# A nanobody against the NFATc4 IPT/TIG domain

The target is the IPT/TIG domain of mouse nuclear factor of activated T-cells, cytoplasmic 4 (NFATc4).

Target sequence: PQVETYSPSACSVRGGEELVLTGSNFLPDSKVVFIERGPDGKLQWEEEAAVNRLQSSEVTLTLTIPEYSNKRVSRPVQVYFYVSNGRRKRSPTQSFKF

Starting nanobody, numbered sequentially along the chain: QVQLVESGGGLVQAGGSLRLSCAASGYSNSDYVMGWFRQAPGKEREGVAAMYNIDGNILYADSVKGRFTISRDKGKNTVYLQMDSLKPEDTATYYCAAWDILDDPEEYGQWGQGTQVTVSS

Here is the predicted structure of the unmutated complex.
């Protein structure tokens, strides 16, 4: 899959806002996963977003931005997301801020 | 496919400075992270600093914040680690690494051979 554009690129740590991705090769079972890694490359946070299948297509994914693990951060948190179509079929990662 | 060559290690007095360089070749798309790890004798390798190619985001281990600075050469795939206010505890073999943002660098990363940094008291 490929992500061409997405909106928004930032959200409250509480999540719950809608994120719309535009791209190609999205499937009915495509997943959107948010991740954060530390300076050692180890996973610090990972959350699968809830995809709205009724408002999604082969070129559009509509999803609910997940809640970040720490609601009391004092600075923006840089995380990343990608679209997965299963085994080794992932989009390039995209930047996102809480 | 990526080949990494570190340089710049050596012996320095406590309070001194060193600058490490890591030249990469064969790098690919925007999903790679480049960074530095270190391993002292008898300890596990630890992440020191990472720079994300996709957005330029930089992360540091807490133990080096304010003292170490990661940077890169515009137009070249060379990453630097400026190490200031060095302490004997910084003594270690320093490794340059490149890895995919979605992978564990210990399992799937590309690694250099390491350069020794020794800080005498």
């Amino acid at each position: 899959p490929q992500v061409e554009t997405y909106s928004p690129s930032a959200c409250s740590v509480r999540g719950g806002e809608e994120l719309v991705l535009t791209g190609s090769n999205f499937l009915p079972d495509s997943k959107v996963v948010f991740i954060e890694r530390g300076p050692d490359g180890k996973l610090q946070w990972e959350e699968e977003a809830a995809v709205n299948r009724l408002q999604s297509s082969e070129v559009t994914l509509t999803l609910t931005i997940p809640e970040y693990s720490n609601k009391r951060v004092s600075r923006p948190v840089q995380v990343y997301f990608y679209v997965s179509n299963g085994r080794r079929k992932r989009s390039p990662t995209q930047s996102f801020k809480f | 496919q990526v080949q990494l060559v570190e340089s710049g290690g050596g012996l320095v007095q406590a309070g001194g400075s060193l600058r490490l360089s890591c030249a990469a070749s064969g790098y690919s798309n925007s999903d790679y992270v480049m960074g530095w790890f270190r391993q002292a004798p008898g300890k596990e390798r630890e992440g020191v600093a990472a720079m994300y190619n996709i957005d330029g985001n930089i992360l540091y281990a807490d133990s080096v914040k304010g003292r170490f600075t990661i940077s890169r050469d515009k137009g070249k795939n060379t990453v630097y680690l400026q190490m200031d206010s060095l302490k004997p505890e910084d003594t270690a073999t320093y490794y340059c690494a490149a890895w995919d943002i979605l992978d564990d660098p210990e399992e799937y990363g590309q690694w250099g051979q390491g350069t020794q940094v020794t800080v005498s008291s």

All structures and binding changes here are computed predictions, not laboratory measurements.

## CDR2 and its flanks

The first step is N53->M/I58->T, and predicted affinity rises sharply. Neither CDR2 position touches the target steadily, before or after, so any effect is probably indirect, perhaps through loop shape. Binder Y52 gains a hydrogen bond to the backbone of target R37, and binder I101 now packs against target I35, while binder D55 loses its hydrogen bond to target Q78. Both substitutions enter the working design.

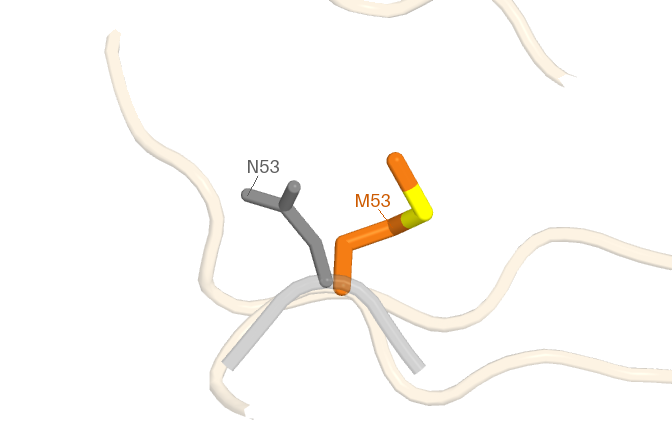
N53->M, with no target residue near enough to draw; close-ups show old side chains in gray, new ones in orange and target residues in blue. Each close-up shows one of several predicted models, with close polar atoms joined by dashes; the text follows the consensus of the predictions, so the two can differ.

With Y52->F/L59->R, predicted binding is weaker. Phenylalanine still lies against target Y80, but lacks tyrosine's hydroxyl and makes no hydrogen bond to the R37 backbone. The new arginine keeps leucine's contact with target G38 and P39 and adds hydrogen bonds to R37 and Q78. These apparently fail to offset the losses, which include a salt bridge from binder D103 to target R88. The pair is dropped.

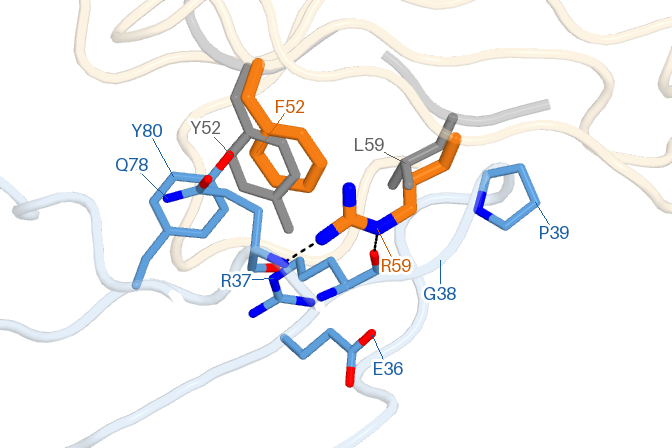
Y52->F/L59->R, with target R37, G38, P39, Q78 and Y80.

## CDR3 beside target K42

Next comes D104->L/E106->S, and the predicted effect is negative. Binder D104 forms a salt bridge with target K42, which uncharged leucine cannot replace; it merely grazes target R37. Serine gives up the faint contact of E106 with K42, and the D103 bridge to target R88 disappears too. Removing acids beside a basic patch is a plausible cause, and the working design keeps both.

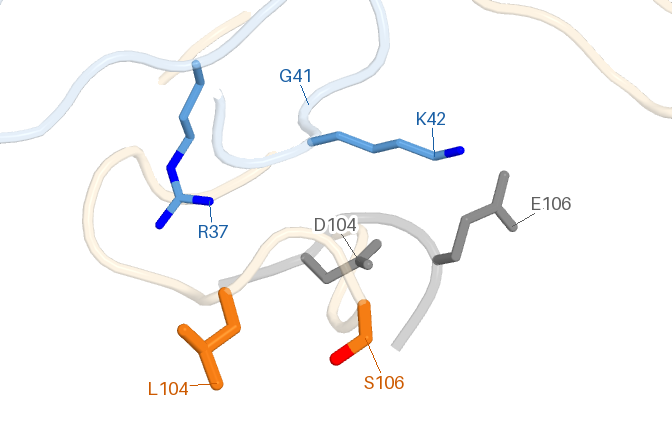
D104->L/E106->S, near target R37, G41 and K42.

The D104->Y/P105->Q variant is predicted to bind much more weakly. Tyrosine trades the K42 salt bridge for packing against target G41 and K42 and a hydrogen bond to the D40 backbone. Glutamine loses proline's contact with G41 and may loosen a loop that the proline ring restrains. Binder D31 and I101 also lose contacts, suggesting a disturbance that spreads. Neither substitution is kept.

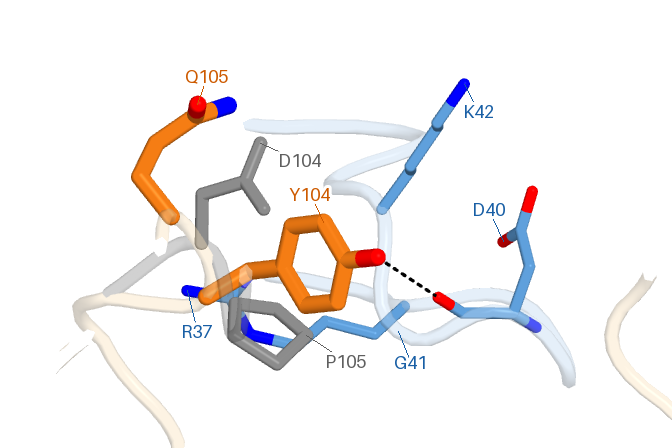
D104->Y/P105->Q, beside target R37, D40, G41 and K42.

## Contacts around target R37 and R90

For S28->T/Y52->F, predicted affinity falls. Binder position 28 has no steady target contact in either form. F52 again packs against target R37 and Y80 without the backbone hydrogen bond, and the salt bridges to target R88 and K42 vanish. Two different pairs containing F52 now fare worse, which suggests that the hydroxyl matters without isolating it. The working design is unchanged.

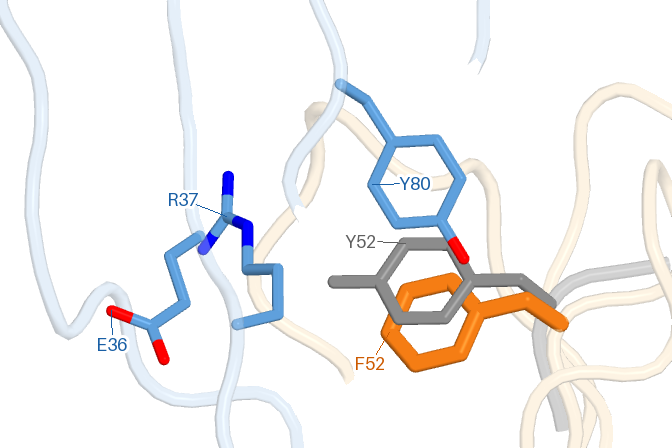
Y52->F, with target E36, R37 and Y80.

D31->N/D103->E has a strongly negative predicted effect. Binder D31 forms a salt bridge with target R90, rests against P92 and T93, and hydrogen-bonds to the side chain and backbone of T93. Asparagine, similar in shape but neutral, retains only a hydrogen bond to T93. At binder 103, the longer glutamate loses both the R88 bridge and a backbone hydrogen bond to target R37. Charge and reach may each matter, and both aspartates stay.

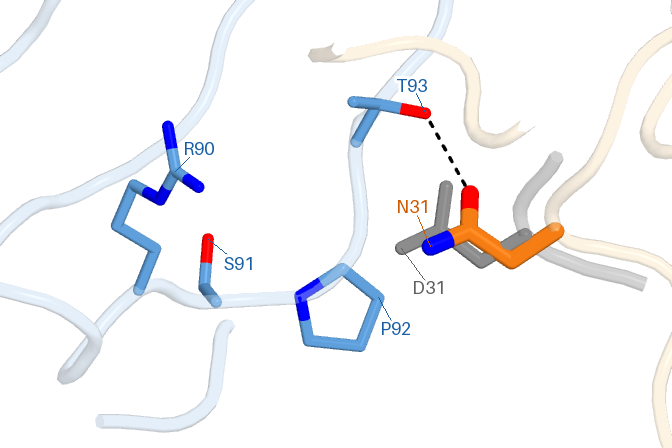
D31->N, alongside target R90, S91, P92 and T93.

After L59->F/D103->Y, predicted binding is far weaker. The complex cannot be placed with confidence, so the new contacts are unknown. Binder L59 normally sits against target G38 and P39, where a rigid ring might fit poorly, and tyrosine lacks the charge that pairs D103 with target R88. The variant is set aside.

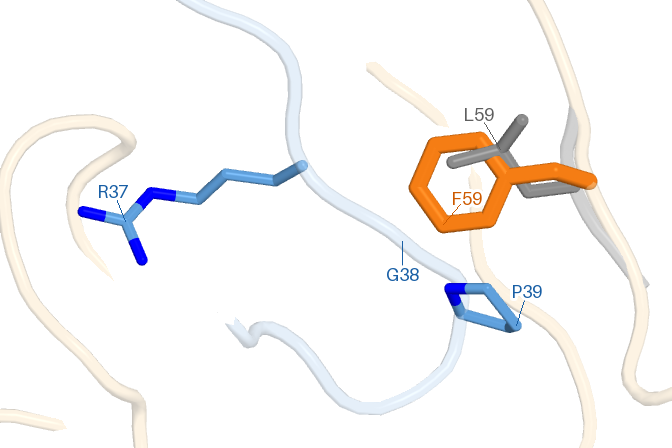
L59->F, beside target R37, G38 and P39.

## The surface around target Y80

Predicted affinity drops steeply with D55->E/I101->D. No reliable arrangement emerges, leaving only the old contacts to reason from. Binder D55 hydrogen-bonds to target Y80 and S95, a geometry that a longer side chain could upset. Binder I101 covers target I35 and Y80, where aspartate would put a charge against nonpolar surface. Neither is adopted.

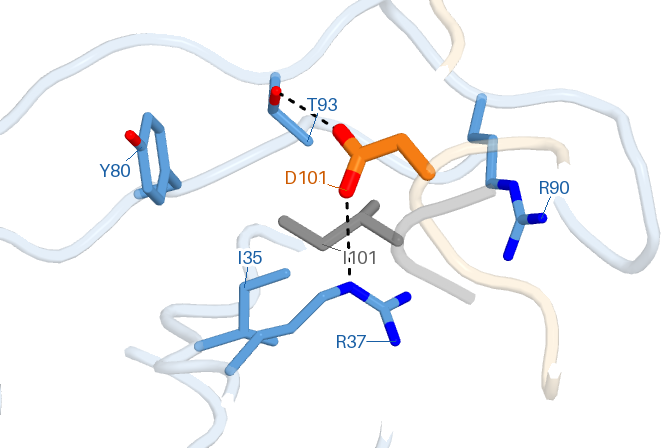
I101->D, among target I35, R37, Y80, R90 and T93.

The next step, D55->N/D100->W, also gives much weaker predicted binding, and the binder's placement is uncertain. Asparagine turns one of the hydrogen-bond acceptors of D55 into a donor, which may not suit target Y80 and S95. Bulky, neutral tryptophan cannot reproduce the salt bridge from binder D100 to target R90. Either change could be responsible, and both are discarded.

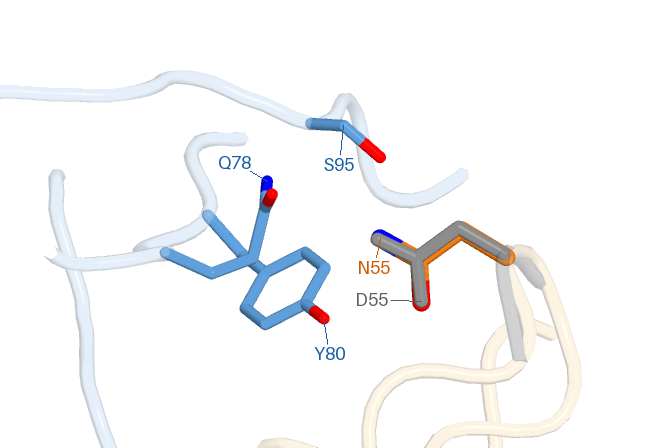
D55->N, with the variant overlaid on the earlier design's pose, near target Q78, Y80 and S95.

With D55->W/D103->Y, the predicted effect is again strongly negative, with no trustworthy structure of the complex. Large aromatics replace the small acids that engage target Y80, S95 and R88, so crowding and lost polar contacts are both plausible. The working design retains D55, although its importance is inferred only from paired substitutions.

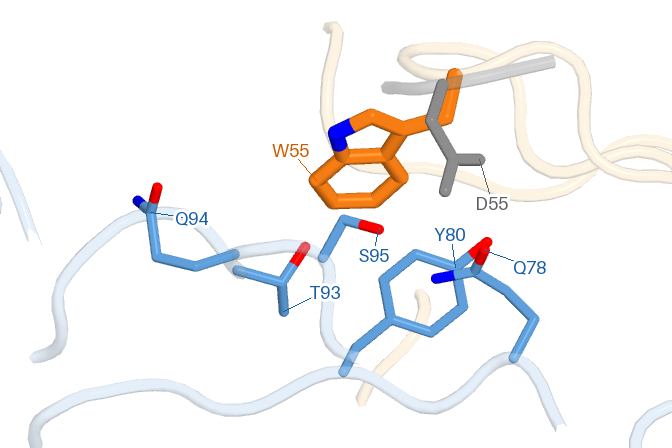
D55->W, next to target Q78, Y80, T93 and S95.

I54->F/E106->Q is predicted to bind far more weakly. Phenylalanine packs against target Y80 as isoleucine does, and glutamine loses only a marginal contact with target K42. The larger losses lie elsewhere: binder D31 parts from target R90, Y52 loses its hydrogen bond to R37, and I101 leaves I35. The bigger ring may shift the binder's seating. This pair is not carried forward.

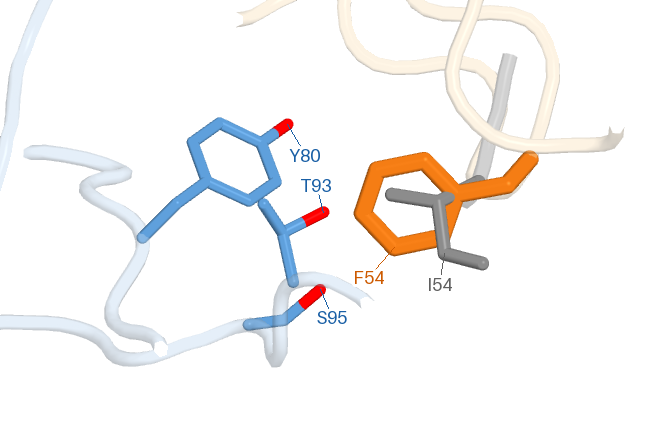
I54->F, with target Y80, T93 and S95.

On making S30->D/I54->V, predicted affinity rises. The smaller valine preserves the packing against target Y80, while binder position 30 still has no steady contact. Binder L102 gains packing against target R88. Less bulk at 54 may let the loops settle, or the added acid may suit this basic surface, but the contacts cannot separate these ideas. Both substitutions join the working design.

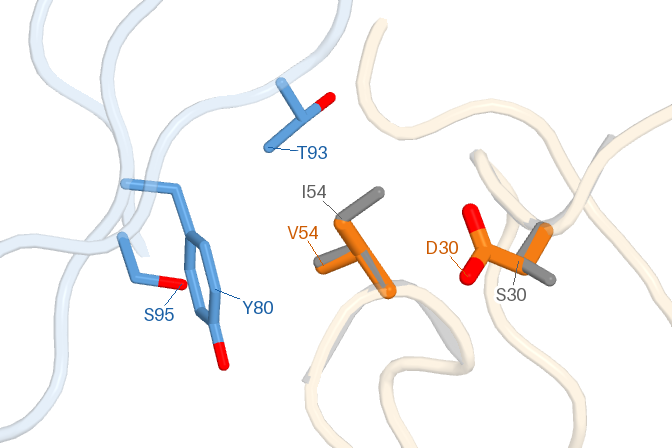
S30->D/I54->V, near target Y80, T93 and S95.

## The three loops and the target's arginines

V54->T/L102->R makes predicted binding much weaker. Threonine matches valine in size but is polar, and it loses the packing against target Y80. Binder L102 lies against target Y82, R88 and R90, and its backbone hydrogen-bonds to R37. Arginine loses that bond and, despite new ones to the R90 and S91 backbone, brings positive charge close to R90. Binder D103 now pairs with R90, but D31 and D100 no longer do, so the charge network appears disrupted. The variant is rejected.

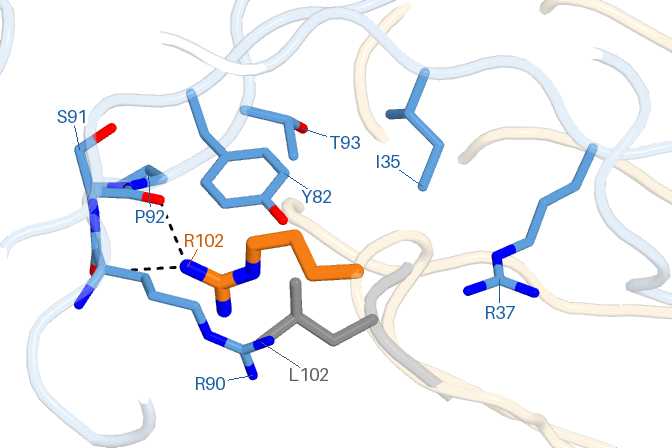
L102->R, among target I35, R37, Y82, R90, S91 and T93.

For N29->I/M53->N, predicted affinity falls a long way, and the complex has no dependable pose. Neither binder position has a steady target contact in the working design, so contacts do not explain the result. Undoing the earlier substitution at 53 hints that methionine supports the loop, but I29 could equally be the cause. N29 and M53 remain.

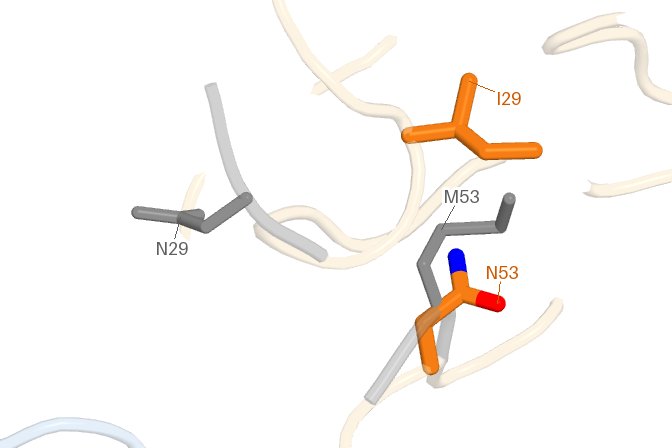
N29->I/M53->N, with the variant overlaid on the earlier design's pose and no target residue close enough to show.

The predicted effect of N57->Y/D103->E is large and negative. Tyrosine keeps the packing against target Q78 but loses asparagine's hydrogen bond to Y80. As before, E103 forfeits the R37 hydrogen bond and the R88 salt bridge, and binder L102 also slips off R88. Keeping the charge at 103 seems insufficient when the length changes. The working design stands.

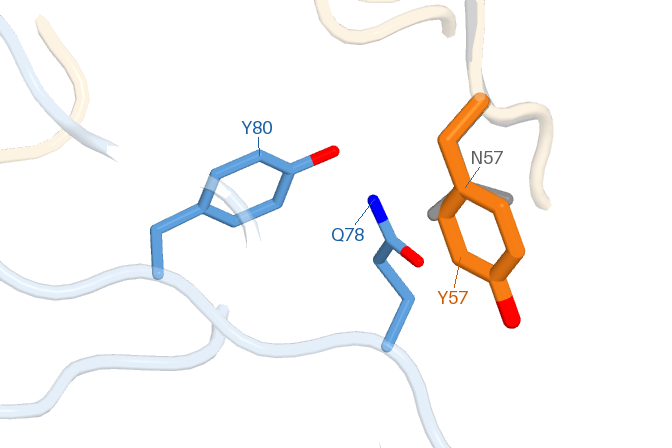
N57->Y, beside target Q78 and Y80.

With L59->E/I101->F, predicted binding is far weaker, and no convincing complex is found. Glutamate would place a charge on the G38 and P39 stretch of the target, where leucine offers nonpolar contact. Phenylalanine is hydrophobic but may be too large for the place of I101 against target I35 and Y80. Both are dropped.

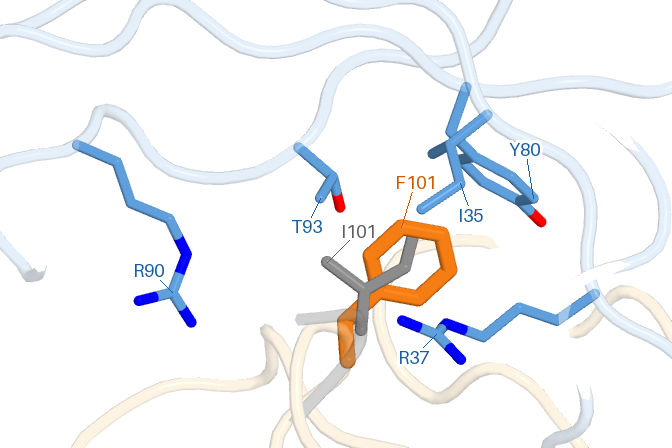
I101->F, with target I35, R37, Y80, R90 and T93.

L102->E/D104->W lowers predicted affinity greatly. Glutamate keeps the backbone hydrogen bond to target R37 and gains a salt bridge with R87, but surrenders the packing against Y82 and R88. Tryptophan settles against target G41 and K42, where D104 now makes only glancing contact with K42. The new contacts apparently do not repay the loss of leucine's packing or of the acid at 104, and neither substitution is retained.

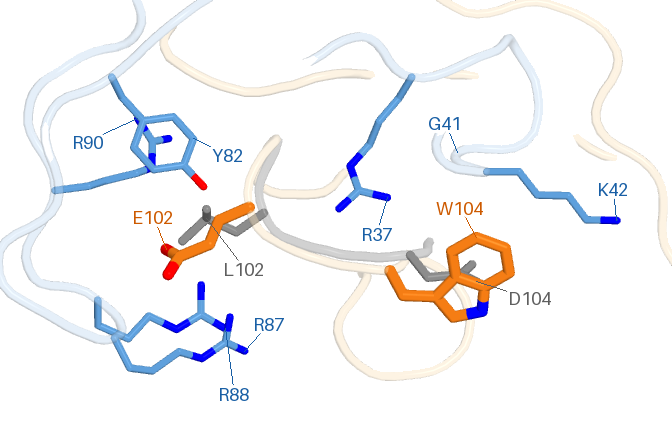
L102->E/D104->W, near target G41, K42, Y82, R87, R88 and R90.

## Binder positions 31 and 52

The D31->R/Y52->H variant is predicted to bind much more weakly. Its position on the target is unresolved, but arginine reverses the charge facing target R90 and could repel it. The shorter histidine may fail to reach the target R37 backbone as tyrosine does. The working design keeps D31 and Y52.

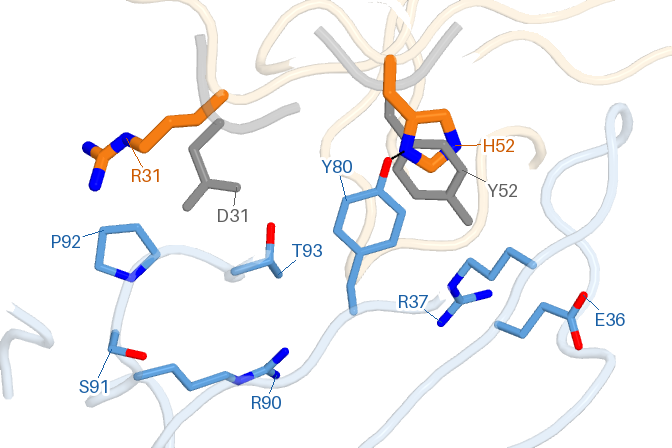
D31->R/Y52->H, with target R37, Y80, R90, P92 and T93.

For D31->M/Y52->Q, predicted affinity likewise falls sharply, without a credible bound structure. Methionine offers neither the charge for target R90 nor aspartate's hydrogen bonding to T93. Glutamine can form hydrogen bonds but has no ring to lay against target Y80. This pair is also discarded.

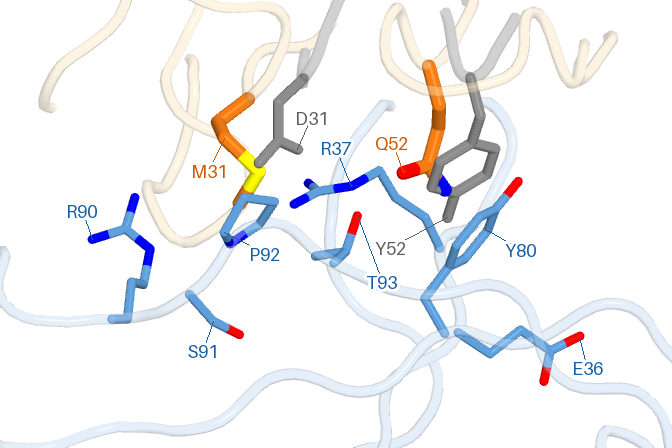
D31->M/Y52->Q, beside target R37, Y80, R90, P92 and T93.

## What the target wants from a binder

The best design carries S30->D/N53->M/I54->V/I58->T. It is predicted to bind far more tightly than the starting nanobody, although its modelled interface is only moderately confident.

Final sequence: QVQLVESGGGLVQAGGSLRLSCAASGYSNDDYVMGWFRQAPGKEREGVAAMYMVDGNTLYADSVKGRFTISRDKGKNTVYLQMDSLKPEDTATYYCAAWDILDDPEEYGQWGQGTQVTVSS

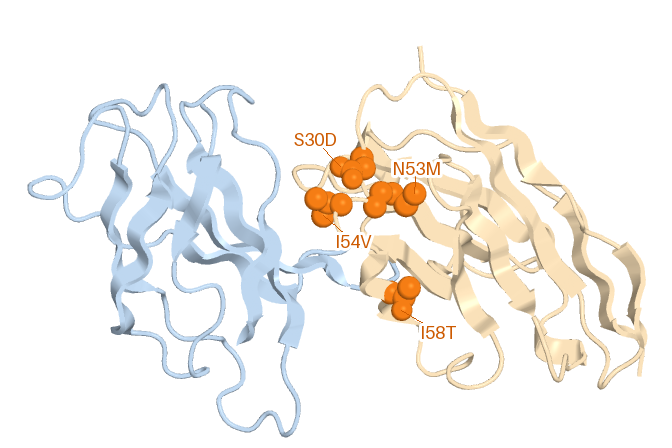
The final complex, with the target in pale blue, the binder in pale orange and side chains that differ from the start as orange spheres.

Because substitutions come in pairs, preferences at single positions remain inferences. The predictions favor short acids facing the target's arginines: binder D31 and D100 for R90, and D103 for R88. They also favor keeping binder D104 and P105 beside the target loop holding G41 and K42.

Around target Y80, they favor binder Y52, which also hydrogen-bonds to the R37 backbone, a small hydrophobic residue at 54, and compact polar D55 and N57. Aliphatic side chains suit the neighboring surfaces: binder L59 on target G38 and P39, I101 on I35 and Y80, and L102 on Y82, R88 and R90. The backbone of binder residues 101 to 103 should stay within hydrogen-bonding reach of target R37. D30, M53 and T58 are worth retaining despite having no steady contacts.

The predictions argue against positive charge near target R90, lengthening or neutralizing the interface aspartates, and putting charges or bulky rings in place of the aliphatic contacts. On this surface, a new hydrogen bond or salt bridge is no assurance of stronger predicted binding when existing contacts are lost with it.